# Fitting a minibinder to a NikR domain protein

A tryptophan, the bulkiest of side chains, sits on a helix of the target beside strands dotted with histidines. The target is a protein from unclassified Euryarchaeota containing the nickel-binding C-terminal domain of the transcription factor NikR.

Target sequence: MVVFSISMGSKELKDFDETWKALGYASRSDAIRNAVHKFAAQNKWTKITSESEHFLISIVYESKKKHNVHEVMHDFADVIHSSMHTHFNDTCVEQLVLRGDTGRVQEMLGHLASLKEVRVCNCIV

Starting binder, 65 residues: GLTITREVTDERITVTITWDDGKEVITSEIDTPKDEEGLRLLPIMVEMQLRFVYSLVQEILRRRQ

Here is the predicted structure of the unmutated complex.
Amino acid sequence: MVVFSISMGSKELKDFDETWKALGYASRSDAIRNAVHKFAAQNKWTKITSESEHFLISIVYESKKKHNVHEVMHDFADVIHSSMHTHFNDTCVEQLVLRGDTGRVQEMLGHLASLKEVRVCNCIV
Amino acid sequence: GLTITREVTDERITVTITWDDGKEVITSEIDTPKDEEGLRLLPIMVEMQLRFVYSLVQEILRRRQ
């Protein structure tokens, strides 16, 4: 077992403590361990089926960022198998089923991650 | 209440959800698949669409409370 230390502001820590207690974690360490596992899994693709090379991602952005998001989607059209676009108010969500070369998929995710005020989630289901 | 409509065309499958007072509208579109693999995955895509839209409705309601 490895032990390490982190420093946090008192307000940040208080907010964190209130959150993990409300979510029912057993301890601060348990909550942090879970958060670290989720962080490490962020770059993991979600396969749609156990036999599929298909991956699912969601992209959440405000409509003003549509050009930036769609430029990346255009550049990586070769790995986009299917798409779903949801729009409400000024918010857009793209849900993409990706298939193709894993290196190209990883490159696409990197480009999306670099866009400001655009959120990418690959943990649906 | 809540109104849900669904439209299927050669190009898109569109789900529109409207609240009773007409103030909130959510539109979700899936490009209609053109190949056999797309059609095989379509039920999964539709399930994702419905689950996601439901989550959005719940989040909007939460923000108003």

All structures and shifts in binding here come from computation, not experiment. Each mutant alters the binder and is compared with the running best from which it is made.

## Leu41 to Val and Arg51 to Ile

What do two branched side chains do in the binder's helix? Predicted affinity is about the same, so the starting design stays. Neither version docks convincingly, leaving no contacts to interpret.

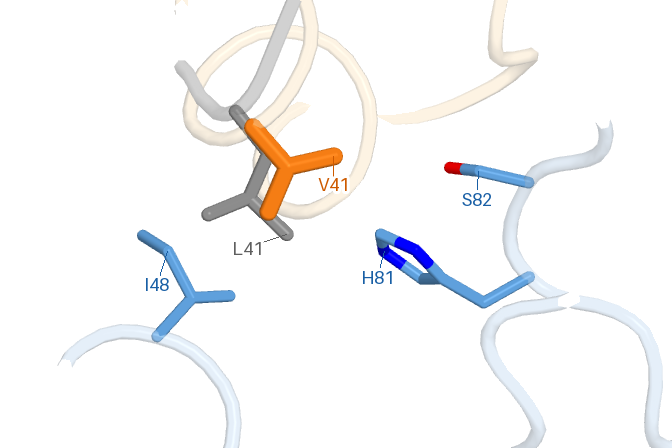
Leu41 to Val, old binder overlaid on the new pose, with the old side chain gray, the new orange, and target Ile48, His81 and Ser82 blue. Here and below, any dashes link polar atoms that lie close in one sampled model; some don't hold up in repeat predictions, and the text doesn't count them.

## Ile30 to Val

Does trimming one carbon from the binder's third strand matter? The mutant ranks lower. With no reliable placement before or after, the cause is unclear.

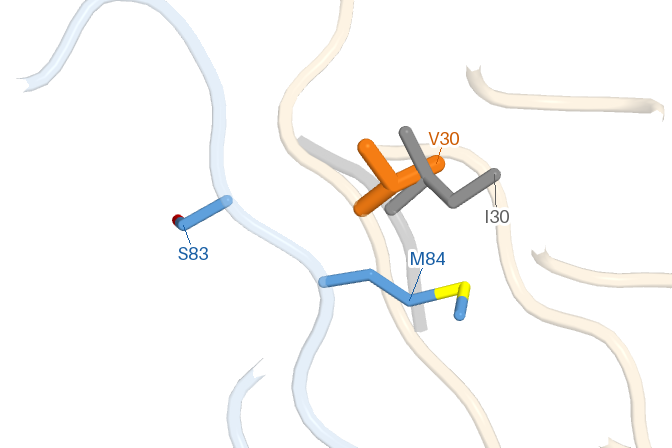
Ile30 to Val, with target Ser83 and Met84.

## Glu37 to Phe

What if an aromatic ring replaces an acid in the helix? The change is predicted to be advantageous and is kept. The binder now has a credible pose, with Phe37 against target Ile48, Ser52, His54 and His81. This patch probably accepts a nonpolar group more readily than a charge that must shed water.

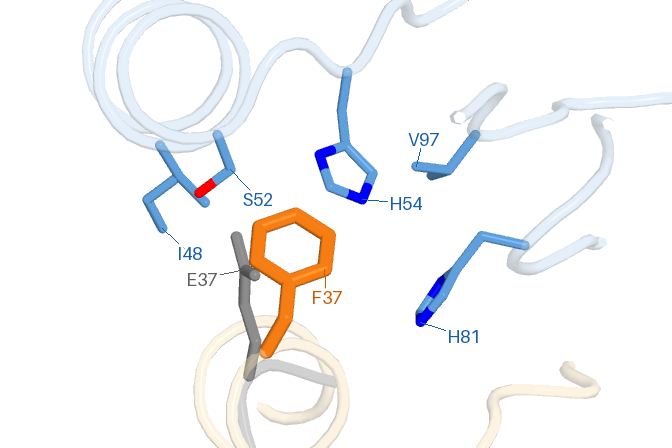
Glu37 to Phe, old binder overlaid on the new pose, with target Ile48, Ser52, His54 and His81.

## Phe37 to Tyr and Leu56 to Phe

How do two larger side chains fare? Predicted affinity is far lower. Binder Phe37 had its patch and Leu56 touched target Phe88, but now the docking is uncertain. Crowding is plausible, though this mutant cannot separate the two changes.

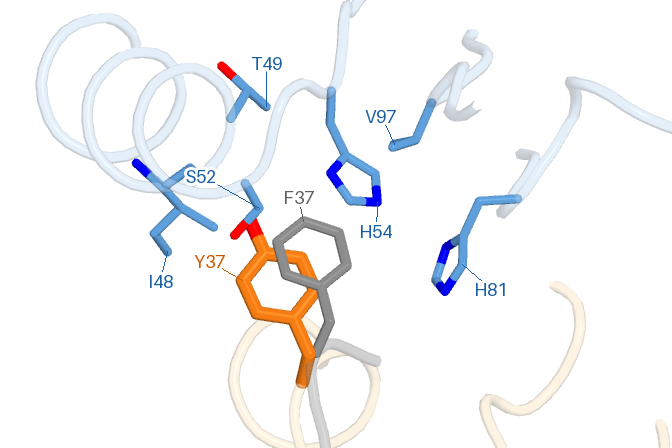
Phe37 to Tyr, overlaid on the earlier pose, with target Ile48, Ser52, His54 and His81.

## Phe52 to Arg

Can arginine stand in for this ring? It is predicted to destabilize the complex severely. Binder Phe52 rests on target Thr86, Val93 and Val125, whereas the mutant finds no dependable pose. Burying a charge on that largely nonpolar surface is probably costly.

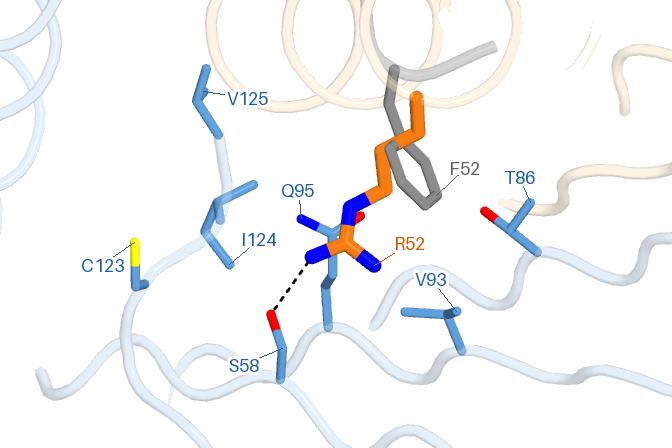
Phe52 to Arg, with target Thr86, Val93 and Val125.

## Asp31 to Leu and Phe37 to Tyr

What happens when the tyrosine comes with a strand change? The pair is predicted to be tolerated, without displacing the running best. Binder position 31 keeps its backbone hydrogen bond to target Ser83. Tyr37 hydrogen-bonds to target His54 and trades Ile48 and Ser52 for Arg99, while binder Leu41 and Phe52 lose target Trp45 and Val125, respectively. Gains and losses may cancel. Since tyrosine can fit, Leu56 to Phe becomes the likelier culprit earlier.

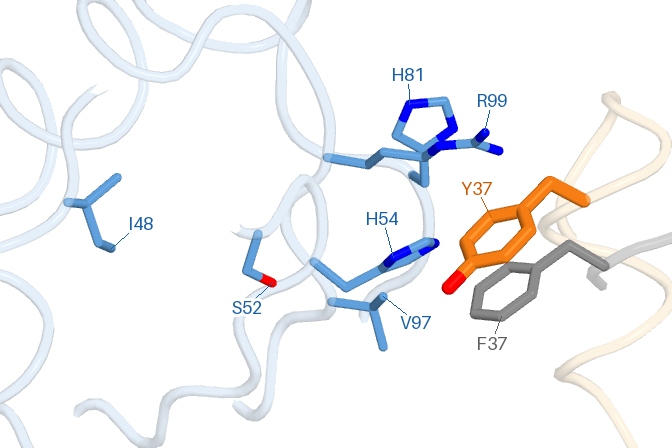
Phe37 to Tyr, with target His54, His81 and Arg99.

## Ser28 to Ala and Glu47 to Arg

What follows from removing a hydroxyl and reversing a charge? The mutant ranks far lower and loses its defined placement. Binder Ser28 had hydrogen-bonded to target Thr86, and Glu47 had grazed target His37 and Lys44. The missing bond, repulsion from that lysine, or both could be responsible.

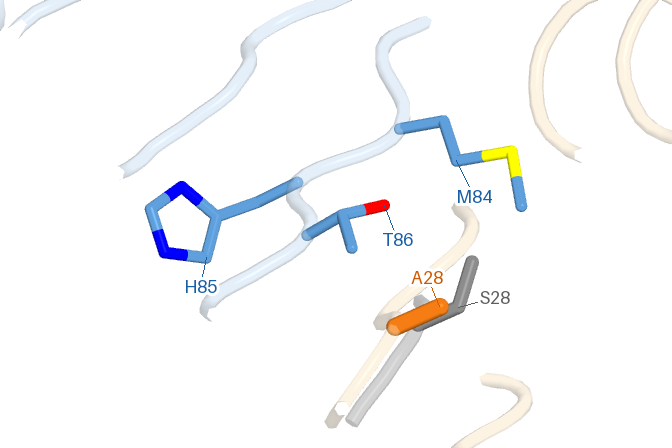
Ser28 to Ala, with target Met84, His85 and Thr86.

## Asp31 to Asn

Does turning an acid into its amide make a difference? Predicted affinity is far higher, making this the running best. Both residues form the same backbone hydrogen bond with target Ser83, so contacts do not explain the gain. Charge removal may contribute, although neutral leucine brought no gain alongside Tyr37.

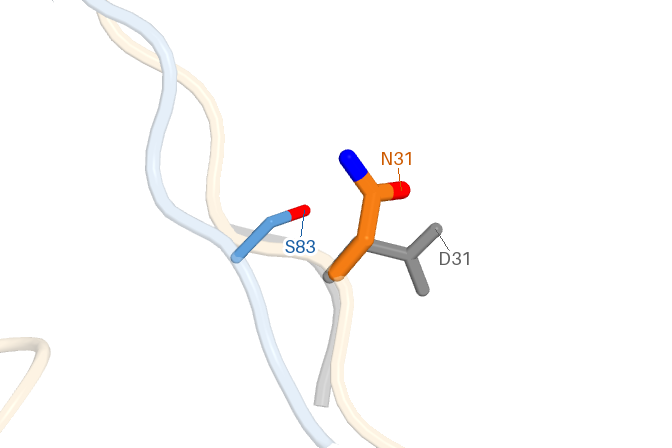
Asp31 to Asn, with target Ser83.

## Phe52 to Arg alongside Asn31

How does arginine behave in the updated binder? It underperforms badly in silico. Binder Phe52 again covers target Thr86, Val93 and Val125, and replacing it again leaves the docking unresolved, suggesting the same penalty for buried charge.

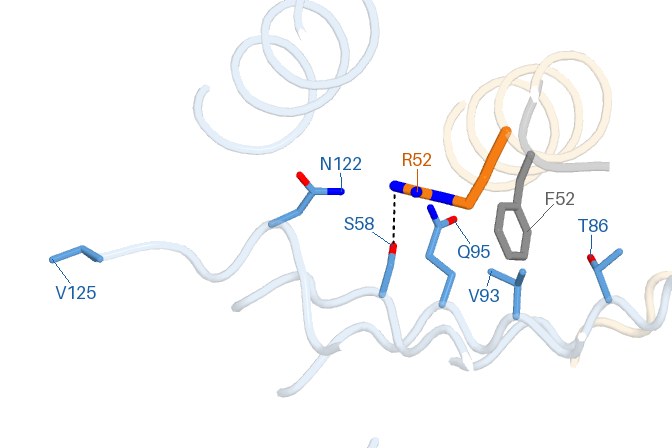
Phe52 to Arg, with target Thr86, Val93, Gln95 and Val125.

## Ile30 to Val and Phe37 to Leu

What comes of shrinking two nonpolar residues? The pair is predicted to be very damaging. Binder Ile30 had leaned on target Met84 and Phe37 on the patch around target His54; now no trustworthy pose emerges. Valine already ranked lower alone, so thinner packing on Met84 is a reasonable suspicion.

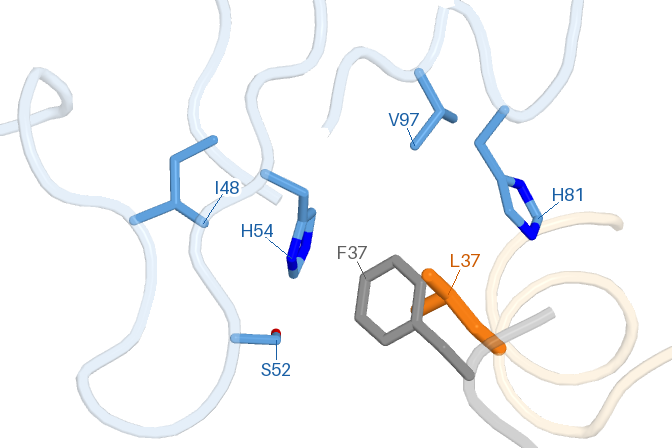
Phe37 to Leu, with target Ile48, Ser52, His54 and His81.

## Leu41 to Phe and Phe52 to Met

What if the helix gains one ring and gives up another? Predicted affinity is lower. Binder position 41 keeps target Val97 but exchanges Trp45 for His54, and Met52 reaches target Thr86 and Val93 but misses Val125. Binder Thr32 and Phe37 also lose target Ser82 and Ile48, respectively. New contacts with target Arg99 and Phe88 apparently fail to compensate.

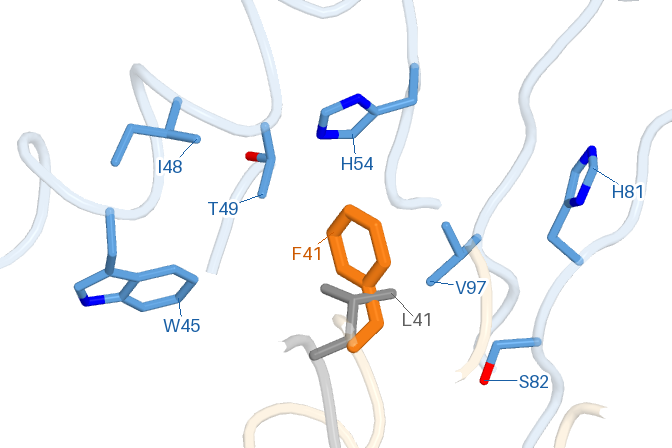
Leu41 to Phe, with target Trp45, His54 and Val97.

## Leu41 to Tyr

How does a tyrosine here fare on its own? It ranks far lower. It hydrogen-bonds to target His54 and keeps Val97, but loses leucine's contact with Trp45. Binder Thr32, Phe37 and Ile44 also part from target Ser82, Ile48 and Trp45, respectively. Both rings tried here seem to disturb the surrounding fit.

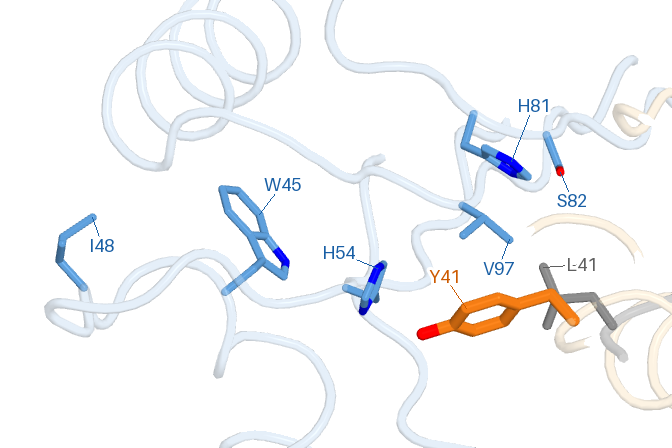
Leu41 to Tyr, with target Trp45, His54 and Val97.

## Thr32 to Val and Phe37 to Leu

What does leucine at 37 do when paired with valine at 32? Together they are predicted to stabilize the complex, and both are carried forward. Val32 still touches target Ser82, without threonine's hydrogen bond. Leu37 keeps target Ser52, His54 and His81 but releases Ile48.

Binder Ile44 leaves target Trp45, yet binder Arg12 now hydrogen-bonds to the backbone of target His81, Asp35 settles against that histidine, and Gln49 hydrogen-bonds to target Thr86. The binder may seat better overall, but neither change can take sole credit.

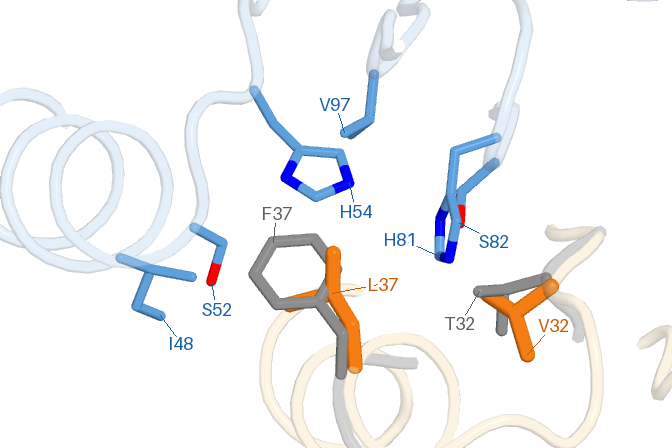
Phe37 to Leu and Thr32 to Val, with target Ser52, His54, His81 and Ser82.

## Leu56 to Asn and Arg63 to Ile

Can polar and nonpolar character trade places late in the helix? Predicted affinity is much lower. Asn56 still meets target Phe88, though an amide probably suits that ring less than leucine does. Ile63 lacks arginine's faint contact with target Asn89. Binder Met48 gains target Ala41, but Phe52 slips off target Val93 and Val125, and Gln49 loses its hydrogen bond to target Gln95.

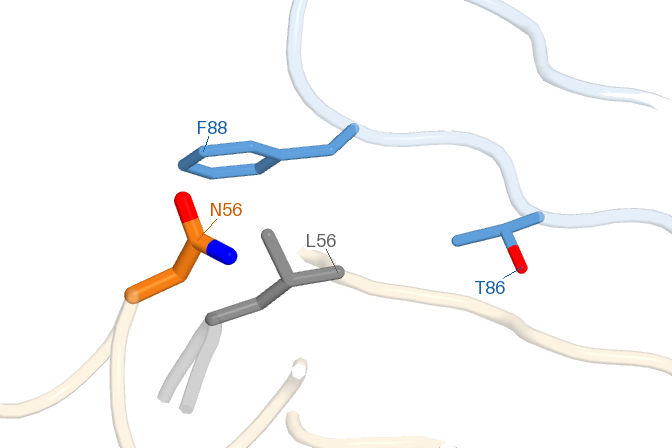
Leu56 to Asn, with target Thr86 and Phe88.

## Phe52 to Asn

Would a small, neutral amide serve here? It is predicted to be highly damaging. Asn52 holds none of the ring's contacts with target Thr86, Val93 and Val125. Binder Ser28 and Gln49 lose hydrogen bonds to target Thr86 and Gln95, respectively, although Ile60 gains target Phe88. The position seems to need nonpolar bulk as well as neutrality.

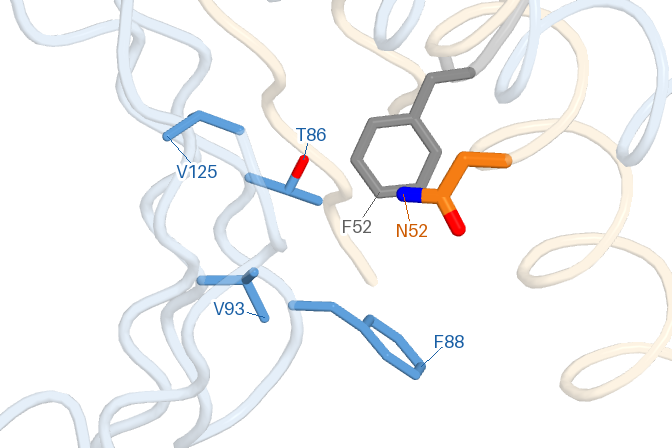
Phe52 to Asn, with target Thr86, Val93 and Val125.

## Pro33 to Tyr

What if tyrosine replaces the third strand's proline? The mutant underperforms greatly in silico. Both residues lie against target His81, so contacts offer no explanation. Proline's rigid backbone may help shape the strand's end.

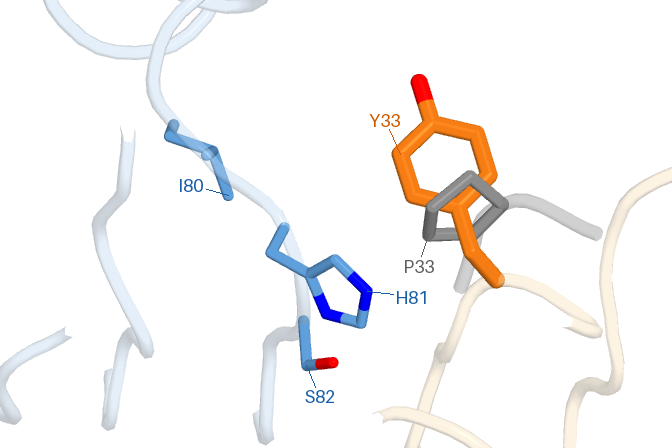
Pro33 to Tyr, with target Ile80, His81 and Ser82.

## The resulting design and what the target wants

The overall best carries Asp31 to Asn, Thr32 to Val and Glu37 to Leu, the last by way of Phe. It ranks far higher than the start and has a confidently predicted interface.

Final sequence: GLTITREVTDERITVTITWDDGKEVITSEINVPKDELGLRLLPIMVEMQLRFVYSLVQEILRRRQ

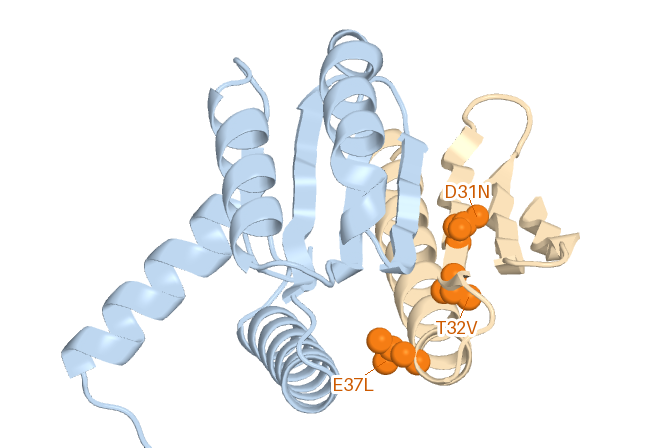
The final complex, target pale blue and binder pale orange, with side chains that differ from the start as orange spheres.

The predictions favor a binder strand paired with a target strand: binder Thr27, Glu29 and Asn31 make backbone hydrogen bonds to target His87, His85 and Ser83. Along it, they prefer Asn31 and support keeping Ser28 for target Thr86, Ile30 for target Met84, and Pro33.

On the binder's helix, they favor nonpolar side chains of fitting size: Phe37, or Leu37 together with Val32, near target His54 and His81; Leu41 against target Trp45 and Val97; Phe52 over target Thr86, Val93 and Val125; and Leu56 on target Phe88. Modelled salt bridges join binder Asp35, Arg40 and Glu47 to target Arg99, Glu51 and Lys44, though none is tested alone.

The predictions disfavor an acid at binder position 37, rings at 41, tyrosine at 33 and, most consistently, a polar or charged side chain at 52.